The starting design is a 67-residue, four-helix minibinder set against an HNH nuclease domain-containing protein from Pseudomonadota.

Target: MSDHFTIKDQSLLWYEEILESHLAEAEQKVDELLADTTVDDNGCKVTDTKGPRRVRFNGKSDRAYRFVLAVRSNYAPSTDELVRHRCHNRLCVNPEHLLFGSRLDNWLDEVDRKANGPGSHLL

Starting design: QPPPPSYDELDLAADETMDIIEGPESLLLSPAVWYAYNRLYWAYNDLINKYYPDETDEAALRRRRAA

Modelled complex:
């Protein structure tokens, strides 16, 4: 019996629907997003924009890097789950450079960036 | 009657809210305040979709590249 009274988590509900009912369309959207990037010297796939790109899908919008990671990982993030950029480049949408994590993880990543510079943990 | 906020105003508000919830200083926010900023982020994106439904991702991308 489904739980119709679950506290609404807009992120979780939207991504669950995407993965369950719109996966092929979402994978095509991810392919389009990745094709519309420039690959830099660290292997980052970056949009040529001032800040991180957002994308619209199925009536809602989210950060492009979060959409790419969720679809490529077949994982529906809740609101509590943020994207960590292993490359320290927030314009990067390369799923090989992305992980889900917490606010604490993002803080620890920034400490690492200041100490060791962008791209320091990439192979 | 006043016009809705412009696309650029809503887009900036969404960006600023995104920076707050994802930035390293977000740990200084109580969970309740942090979740409130998350609700604002989704609300700003919903308002963009409501007031500018014909804005394509490609057109929106061209705006951000021009800024």
């Amino acid at each position: 019996m489904s739980d119709h009274f679950t506290i609404k988590d807009q992120s979780l509900l939207w991504y669950e629907e995407i993965l369950e009912s719109h996966l092929a369309e979402a994978e095509q959207k991810v392919d389009e997003l990745l094709a519309d990037t420039t690959v830099d010297d660290n292997g980052c796939k970056v949009t040529d924009t001032k800040g991180p790109r957002r994308v619209r899908f199925n009536g809602k919008s989210d950060r492009a890097y979060r959409f790419v990671l969720a679809v490529r990982s077949n994982y529906a993030p809740s609101t509590d789950e943020l994207v960590r950029h292993r490359c320290h480049n927030r314009l990067c949408v390369n799923p090989e450079h992305l992980l889900f994590g917490s606010r604490l993880d993002n803080w620890l990543d920034e400490v690492d960036r200041k100490a060791n510079g962008p791209g320091s943990h990439l192979l | 009657q006043p016009p809705p906020p412009s696309y650029d105003e809503l887009d900036l508000a969404a960006d600023e809210t995104m920076d707050i919830i994802e930035g390293p200083e977000s740990l200084l926010l109580s969970p309740a305040v942090w979740y409130a900023y998350n609700r604002l982020y989704w609300a700003y994106n919903d308002l963009i979709n409501k007031y500018y439904p014909d804005e394509t991702d490609e057109a929106a991308l061209r705006r951000r590249r021009a800024a």

Binder helix 1 presents acidic side chains to target R54, R63 and R90, while helix 2 lies against target R103, L104 and W107. Helix 3 runs from target T79 and D80 to K60, with its W42 against target Q10, S11 and W14. The following loop and helix 4 reach target R56, R53 and K29. All structures and binding outcomes here are computational predictions, and none has been measured.

The first mutant, W34N/I48D/E55Y, is predicted to impair binding. On helix 3, the small, polar N34 keeps target R103 but leaves T79, D80 and L82, and neighboring Y35 loses its hydrogen bond to target D80. D48 gains a salt bridge to target R54 while binder D15 loses one, perhaps merely trading partners. The starting design remains the current lead.

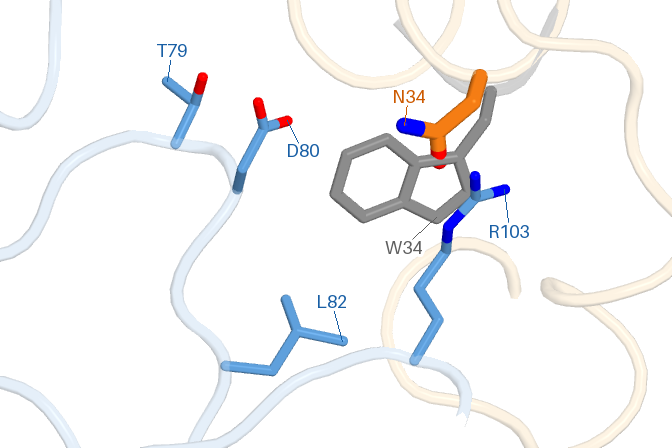
W34N near target T79, D80, L82 and R103, with the old side chain gray, the new one orange and target residues blue. Throughout, dashed lines are the polar contacts of just the one model drawn; only those that persist from model to model count as bonds in the text.

With L27Y/W34F/N49Q, predicted binding is improved, making this the current lead. Y27 offers a broad ring to the target R103, L104 and W107 surface that leucine covered. F34 touches only target R103, as N34 did, so tryptophan's wider reach seems dispensable. Q49 keeps a hydrogen bond to target R56, and binder D15 and D19 gain salt bridges to target R63.

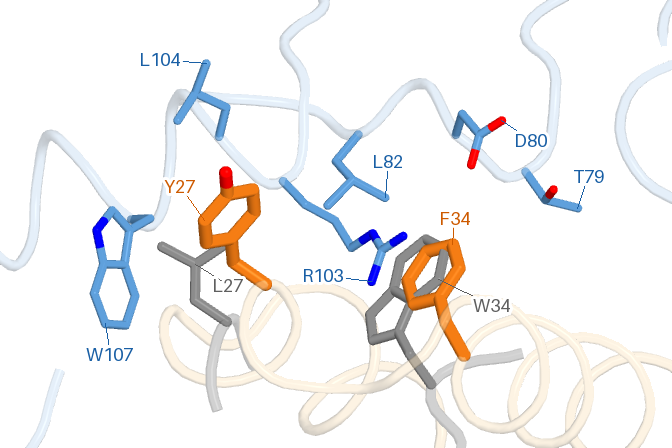
W34F and L27Y beside target T79, D80, L82, R103, L104 and W107.

Predicted affinity decreases for D15N/T56V. Neutral N15 on helix 1 gives up the salt bridge and backbone hydrogen bond to target R63, and the binder shifts. V56 settles against target R56, but that probably cannot make up for the lost charge pairing.

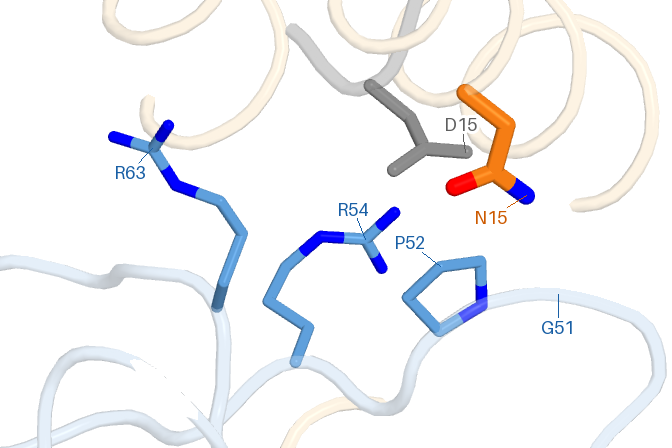
D15N with target G51, P52, R54 and R63.

L28F/F34Y is predicted to be beneficial, and both substitutions are carried forward. F28 on helix 2 replaces leucine against target W107, pairing two aromatic side chains. Y34 stays against target R103 and adds a hydrogen bond to the target T79 backbone, which phenylalanine's ring cannot supply. Either could account for the gain.

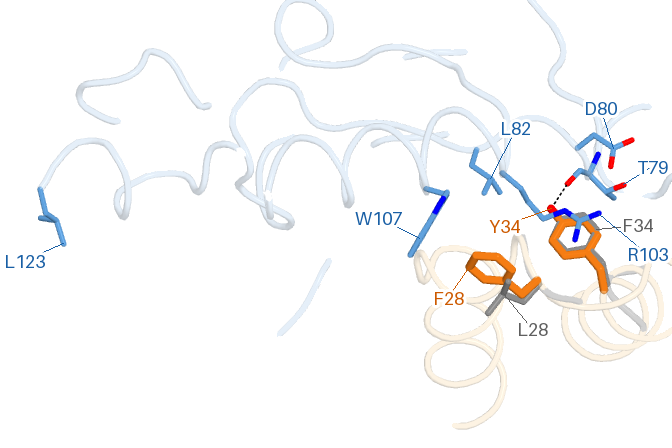
F34Y and L28F near target T79, D80, R103 and W107.

For S26N/E55Y, predicted affinity is lower. N26 on helix 2 keeps the backbone hydrogen bond to target R103, and Y55 in the loop keeps the one to target R56. These contacts do not explain the drop, although binder D57 and A66 lose contacts with target R56 and D48, respectively.

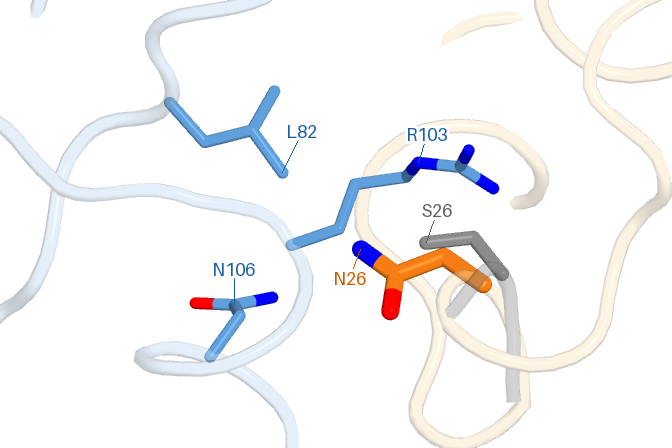
S26N beside target L82, R103 and N106.

D19P/L29T/R39Q is predicted to impair binding severely. Proline removes the salt bridges from position 19 to target R63 and R90 and, lacking an amide hydrogen, may distort helix 1; binder D15 also loses its hold. T29 drops the backbone hydrogen bond to target R103. Position 39 makes no lasting contact before or after.

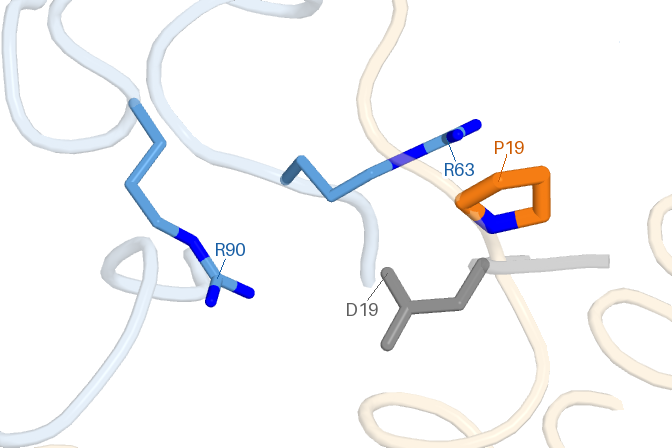
D19P with target R63 and R90.

Predicted binding is sharply reduced for W42L/P53Y. W42 spans target Q10, S11, W14 and K60, whereas leucine only grazes target T79, suggesting that this surface needs a large side chain. Y53 gains a backbone hydrogen bond to target R56, but binder D15 releases target R54 and R63.

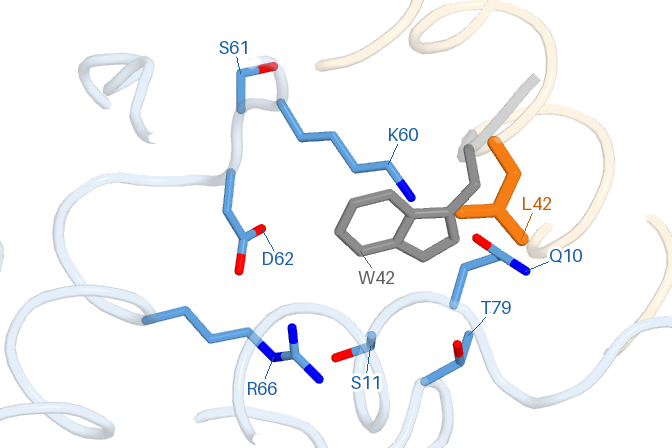
W42L near target Q10, S11, K60, D62 and T79.

Y7R/Y34F is predicted to be deleterious. Removing the hydroxyl at position 34 removes the hydrogen bond to the target T79 backbone, consistent with that bond being useful. However, R7 also loses tyrosine's faint contact with target R56 and brings positive charge toward a basic surface.

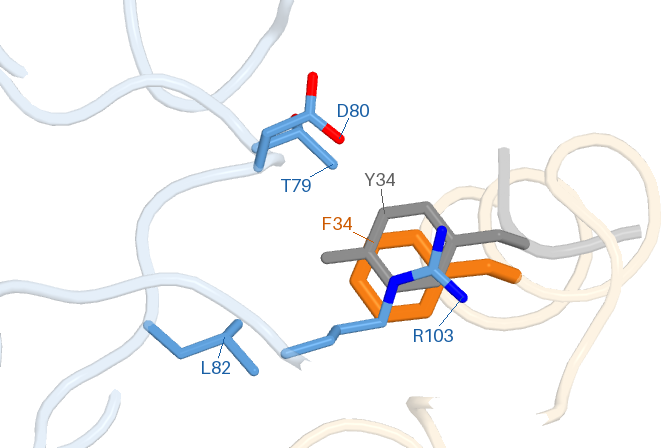
Y34F beside target T79, D80, L82 and R103.

Predicted affinity increases with D19E/I48A, which becomes the current lead. E19 bridges the same target R63 and R90 as aspartate, possibly with a more comfortable reach. A48, like isoleucine, only brushes target R56. Binder Y7 now rests against target R56 and hydrogen-bonds to target S61, perhaps using room freed by alanine.

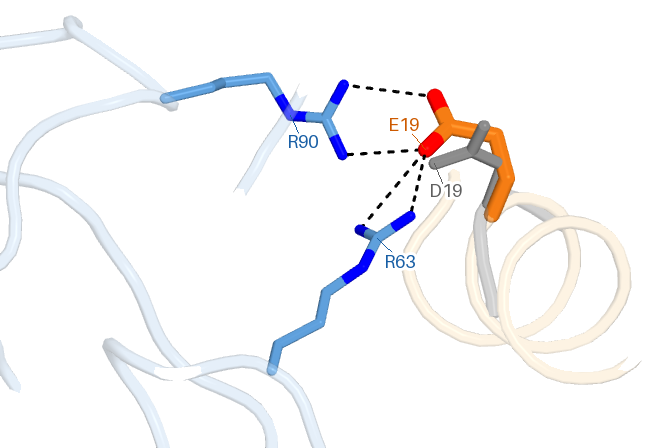
D19E with target R63 and R90.

E19R/N45D is predicted to impair binding. R19 loses the salt bridges to target R63 and R90, as expected for a positive charge facing arginines. D45 on helix 3 keeps asparagine's contacts with target K60 and S61 and adds a hydrogen bond to S61, so the charge reversal is the likelier cause.

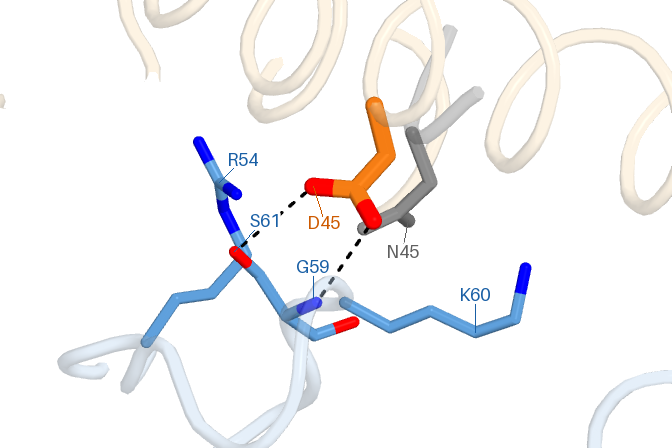
N45D near target R54, G59, K60 and S61.

With D15E/E55Y/T56Y, predicted affinity is much lower. E15 keeps the charge yet loses aspartate's contacts with target R54 and R63, so side-chain length may matter here. In the loop, Y55 retains only the backbone hydrogen bond to target R56, while Y56 spreads over target R56, G59 and K60.

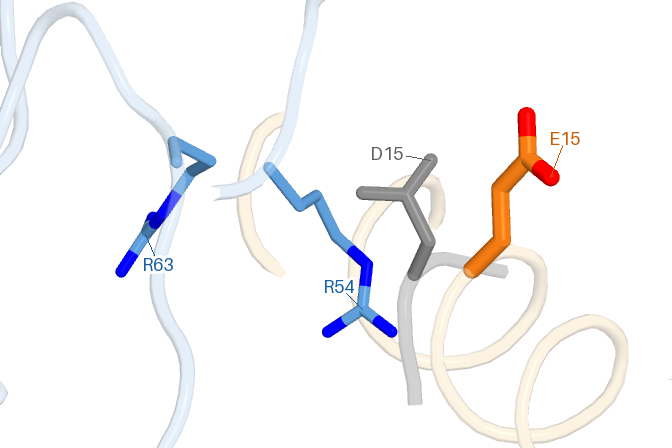
D15E with target R54 and R63.

Predicted binding is reduced for P24A/Y27G/Q49D. A24 and G27 strip helix 2 of its contacts with target L104, W107 and E110, and the binder moves. D49 trades a hydrogen bond to target R56 for a salt bridge to target K60, apparently too little to offset the lost nonpolar surface.

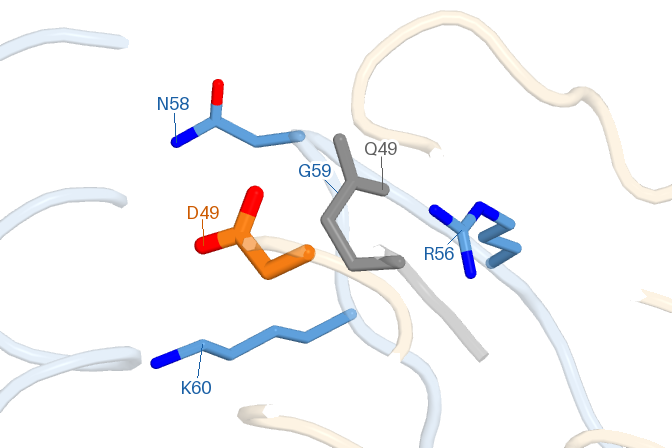
Q49D near target R56, N58, G59 and K60.

E19D/L61D is predicted to be deleterious. D19 still pairs with target R63 and R90, and D61 on helix 4 replaces a nonpolar contact with target R53 by a salt bridge. Binder Y7 loses its hydrogen bond to target S61. The new ion pair may not repay the cost of desolvating it, though the shorter acid at 19 could also contribute.

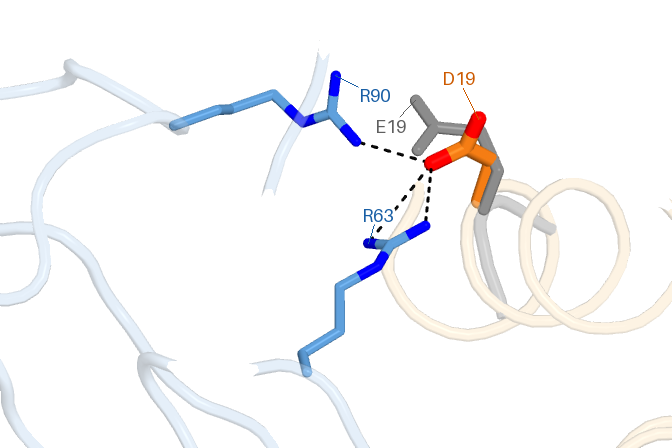
E19D with target R63 and R90.

Predicted affinity decreases steeply for S26W/E55D. W26 loses serine's backbone hydrogen bond to target R103, and binder E22 and P24 lose contacts with target N106 and W107, as though the bulky ring displaces this region. D55 keeps the backbone bond to target R56 but no longer nestles against it.

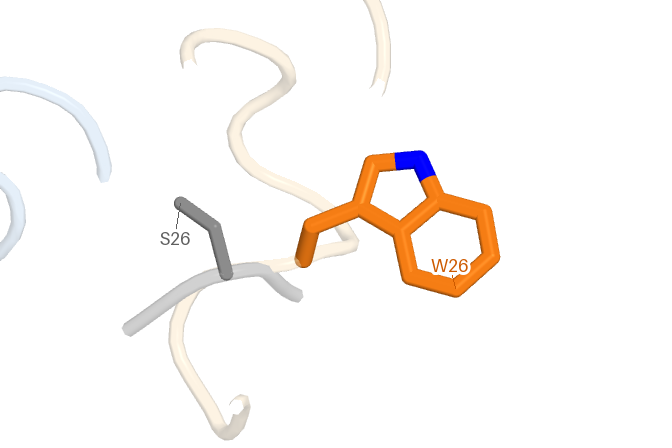
S26W, with the old binder laid onto the new pose and no target residue close enough to draw.

A14F/D15V/Y35V is predicted to impair binding strongly. F14 gains contacts with target R54 and S61, but V15 cannot form aspartate's salt bridges to target R54 and R63. V35 loses tyrosine's hydrogen bond and packing with target D80. Polar anchors on helices 1 and 3 thus disappear together.

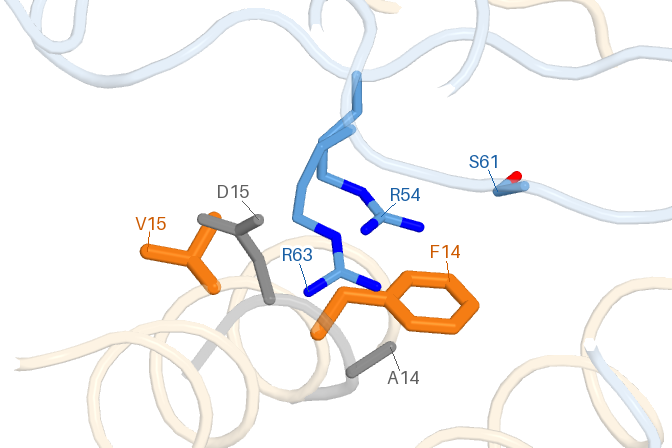
D15V and A14F near target R54, S61 and R63.

For E22D/L29M, predicted affinity is lower. D22 preserves the salt bridge to target R63 and the hydrogen bonds to target Y65 and N106, but no longer lies against Y65, probably because it is shorter. M29 keeps the backbone bond to target R103. Binder Y7 also loses target R56 and S61.

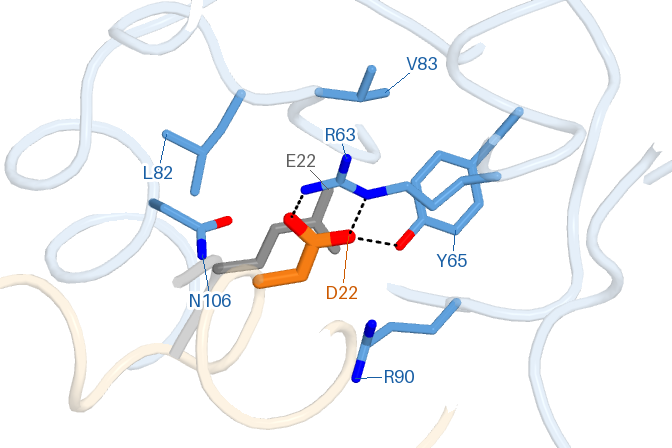
E22D beside target R63, Y65, R90 and N106.

Predicted binding is greatly reduced for E22P/N45V, and no reliable placement of the binder emerges, so new contacts cannot be read. Proline removes the acid that engaged target R63 and Y65 and may disturb the end of helix 1. Valine replaces the polar side chain beside target K60 and S61.

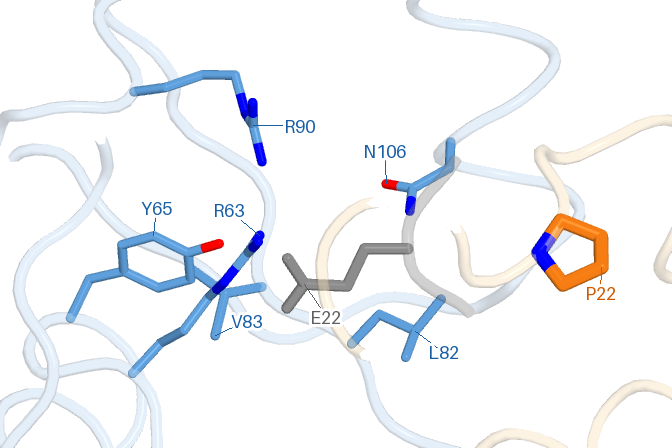
E22P laid onto the earlier design's pose, with target R63, Y65, R90 and N106.

E55Y/T56L is predicted to be highly deleterious. Y55 loses glutamate's backbone hydrogen bond to target R56 and now only skims it, while L56 makes no persistent contact. Y55 kept that bond in earlier mutants, so the combination may be what unsettles the loop.

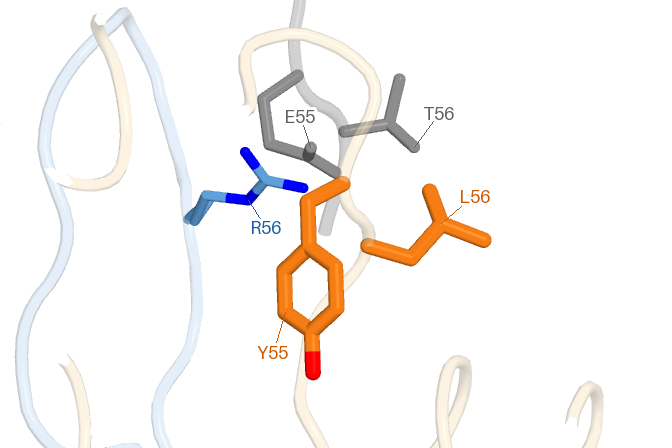
E55Y and T56L with target R56.

Predicted affinity decreases with E19D/E55G. D19 retains the salt bridges to target R63 and R90. G55 keeps the backbone bond to target R56 but has no side chain to lay against it, and may make the loop more flexible. The two effects cannot be separated.

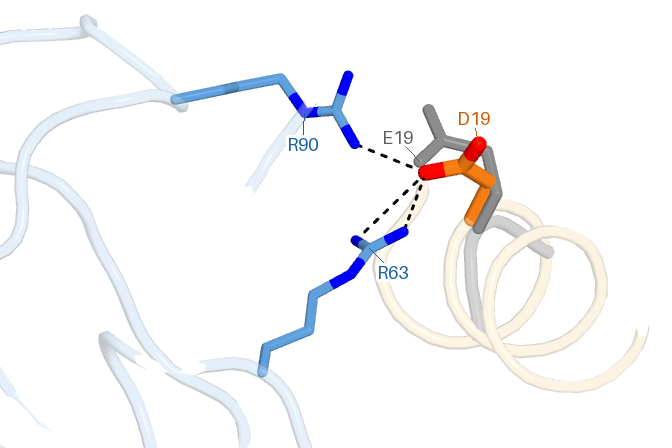
E19D beside target R63 and R90.

The best design is the lead established by D19E/I48A. It differs from the start by D19E, L27Y, L28F, W34Y, I48A and N49Q, has a confidently modelled interface, and its predicted affinity is far higher.

Final design: QPPPPSYDELDLAADETMEIIEGPESYFLSPAVYYAYNRLYWAYNDLAQKYYPDETDEAALRRRRAA

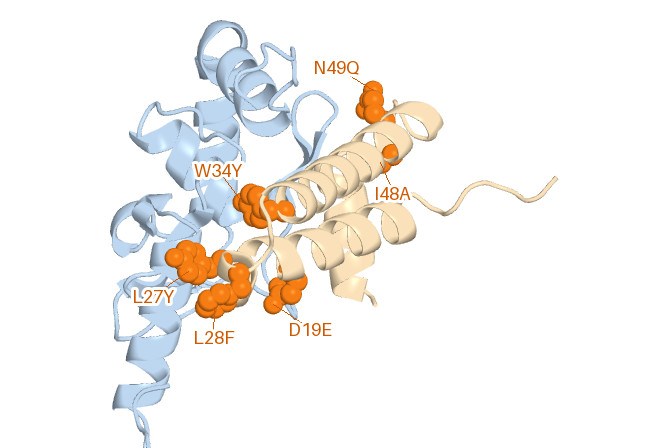
The final complex, with the target pale blue, the binder pale orange and side chains that differ from the start as orange spheres.

Since every mutant combines substitutions, preferences at single positions remain inferences. The predictions favor an acidic face on binder helix 1 against target R54, R63 and R90, with D11, aspartate at 15 and glutamate at 19 and 22. On helix 2 they favor P24, Y27 and F28 over the target surface around W107, and a small serine at 26 beside target R103. On helix 3 they favor Y34 and Y35 for hydrogen bonds to target T79 and D80, the large W42 against target Q10, S11, W14 and K60, polar N45 and Q49, and a small residue at 48. Beyond it, they favor E55 against target R56 and L61 against target R53.

The predictions disfavor proline or positive charge in the acidic face, smaller side chains at 24, 27 and 42, and tryptophan at 26 or tyrosine at 55. Although the target surface is rich in basic residues, an added salt bridge does not guarantee better predicted binding, especially when existing packing or hydrogen bonds are lost along the way.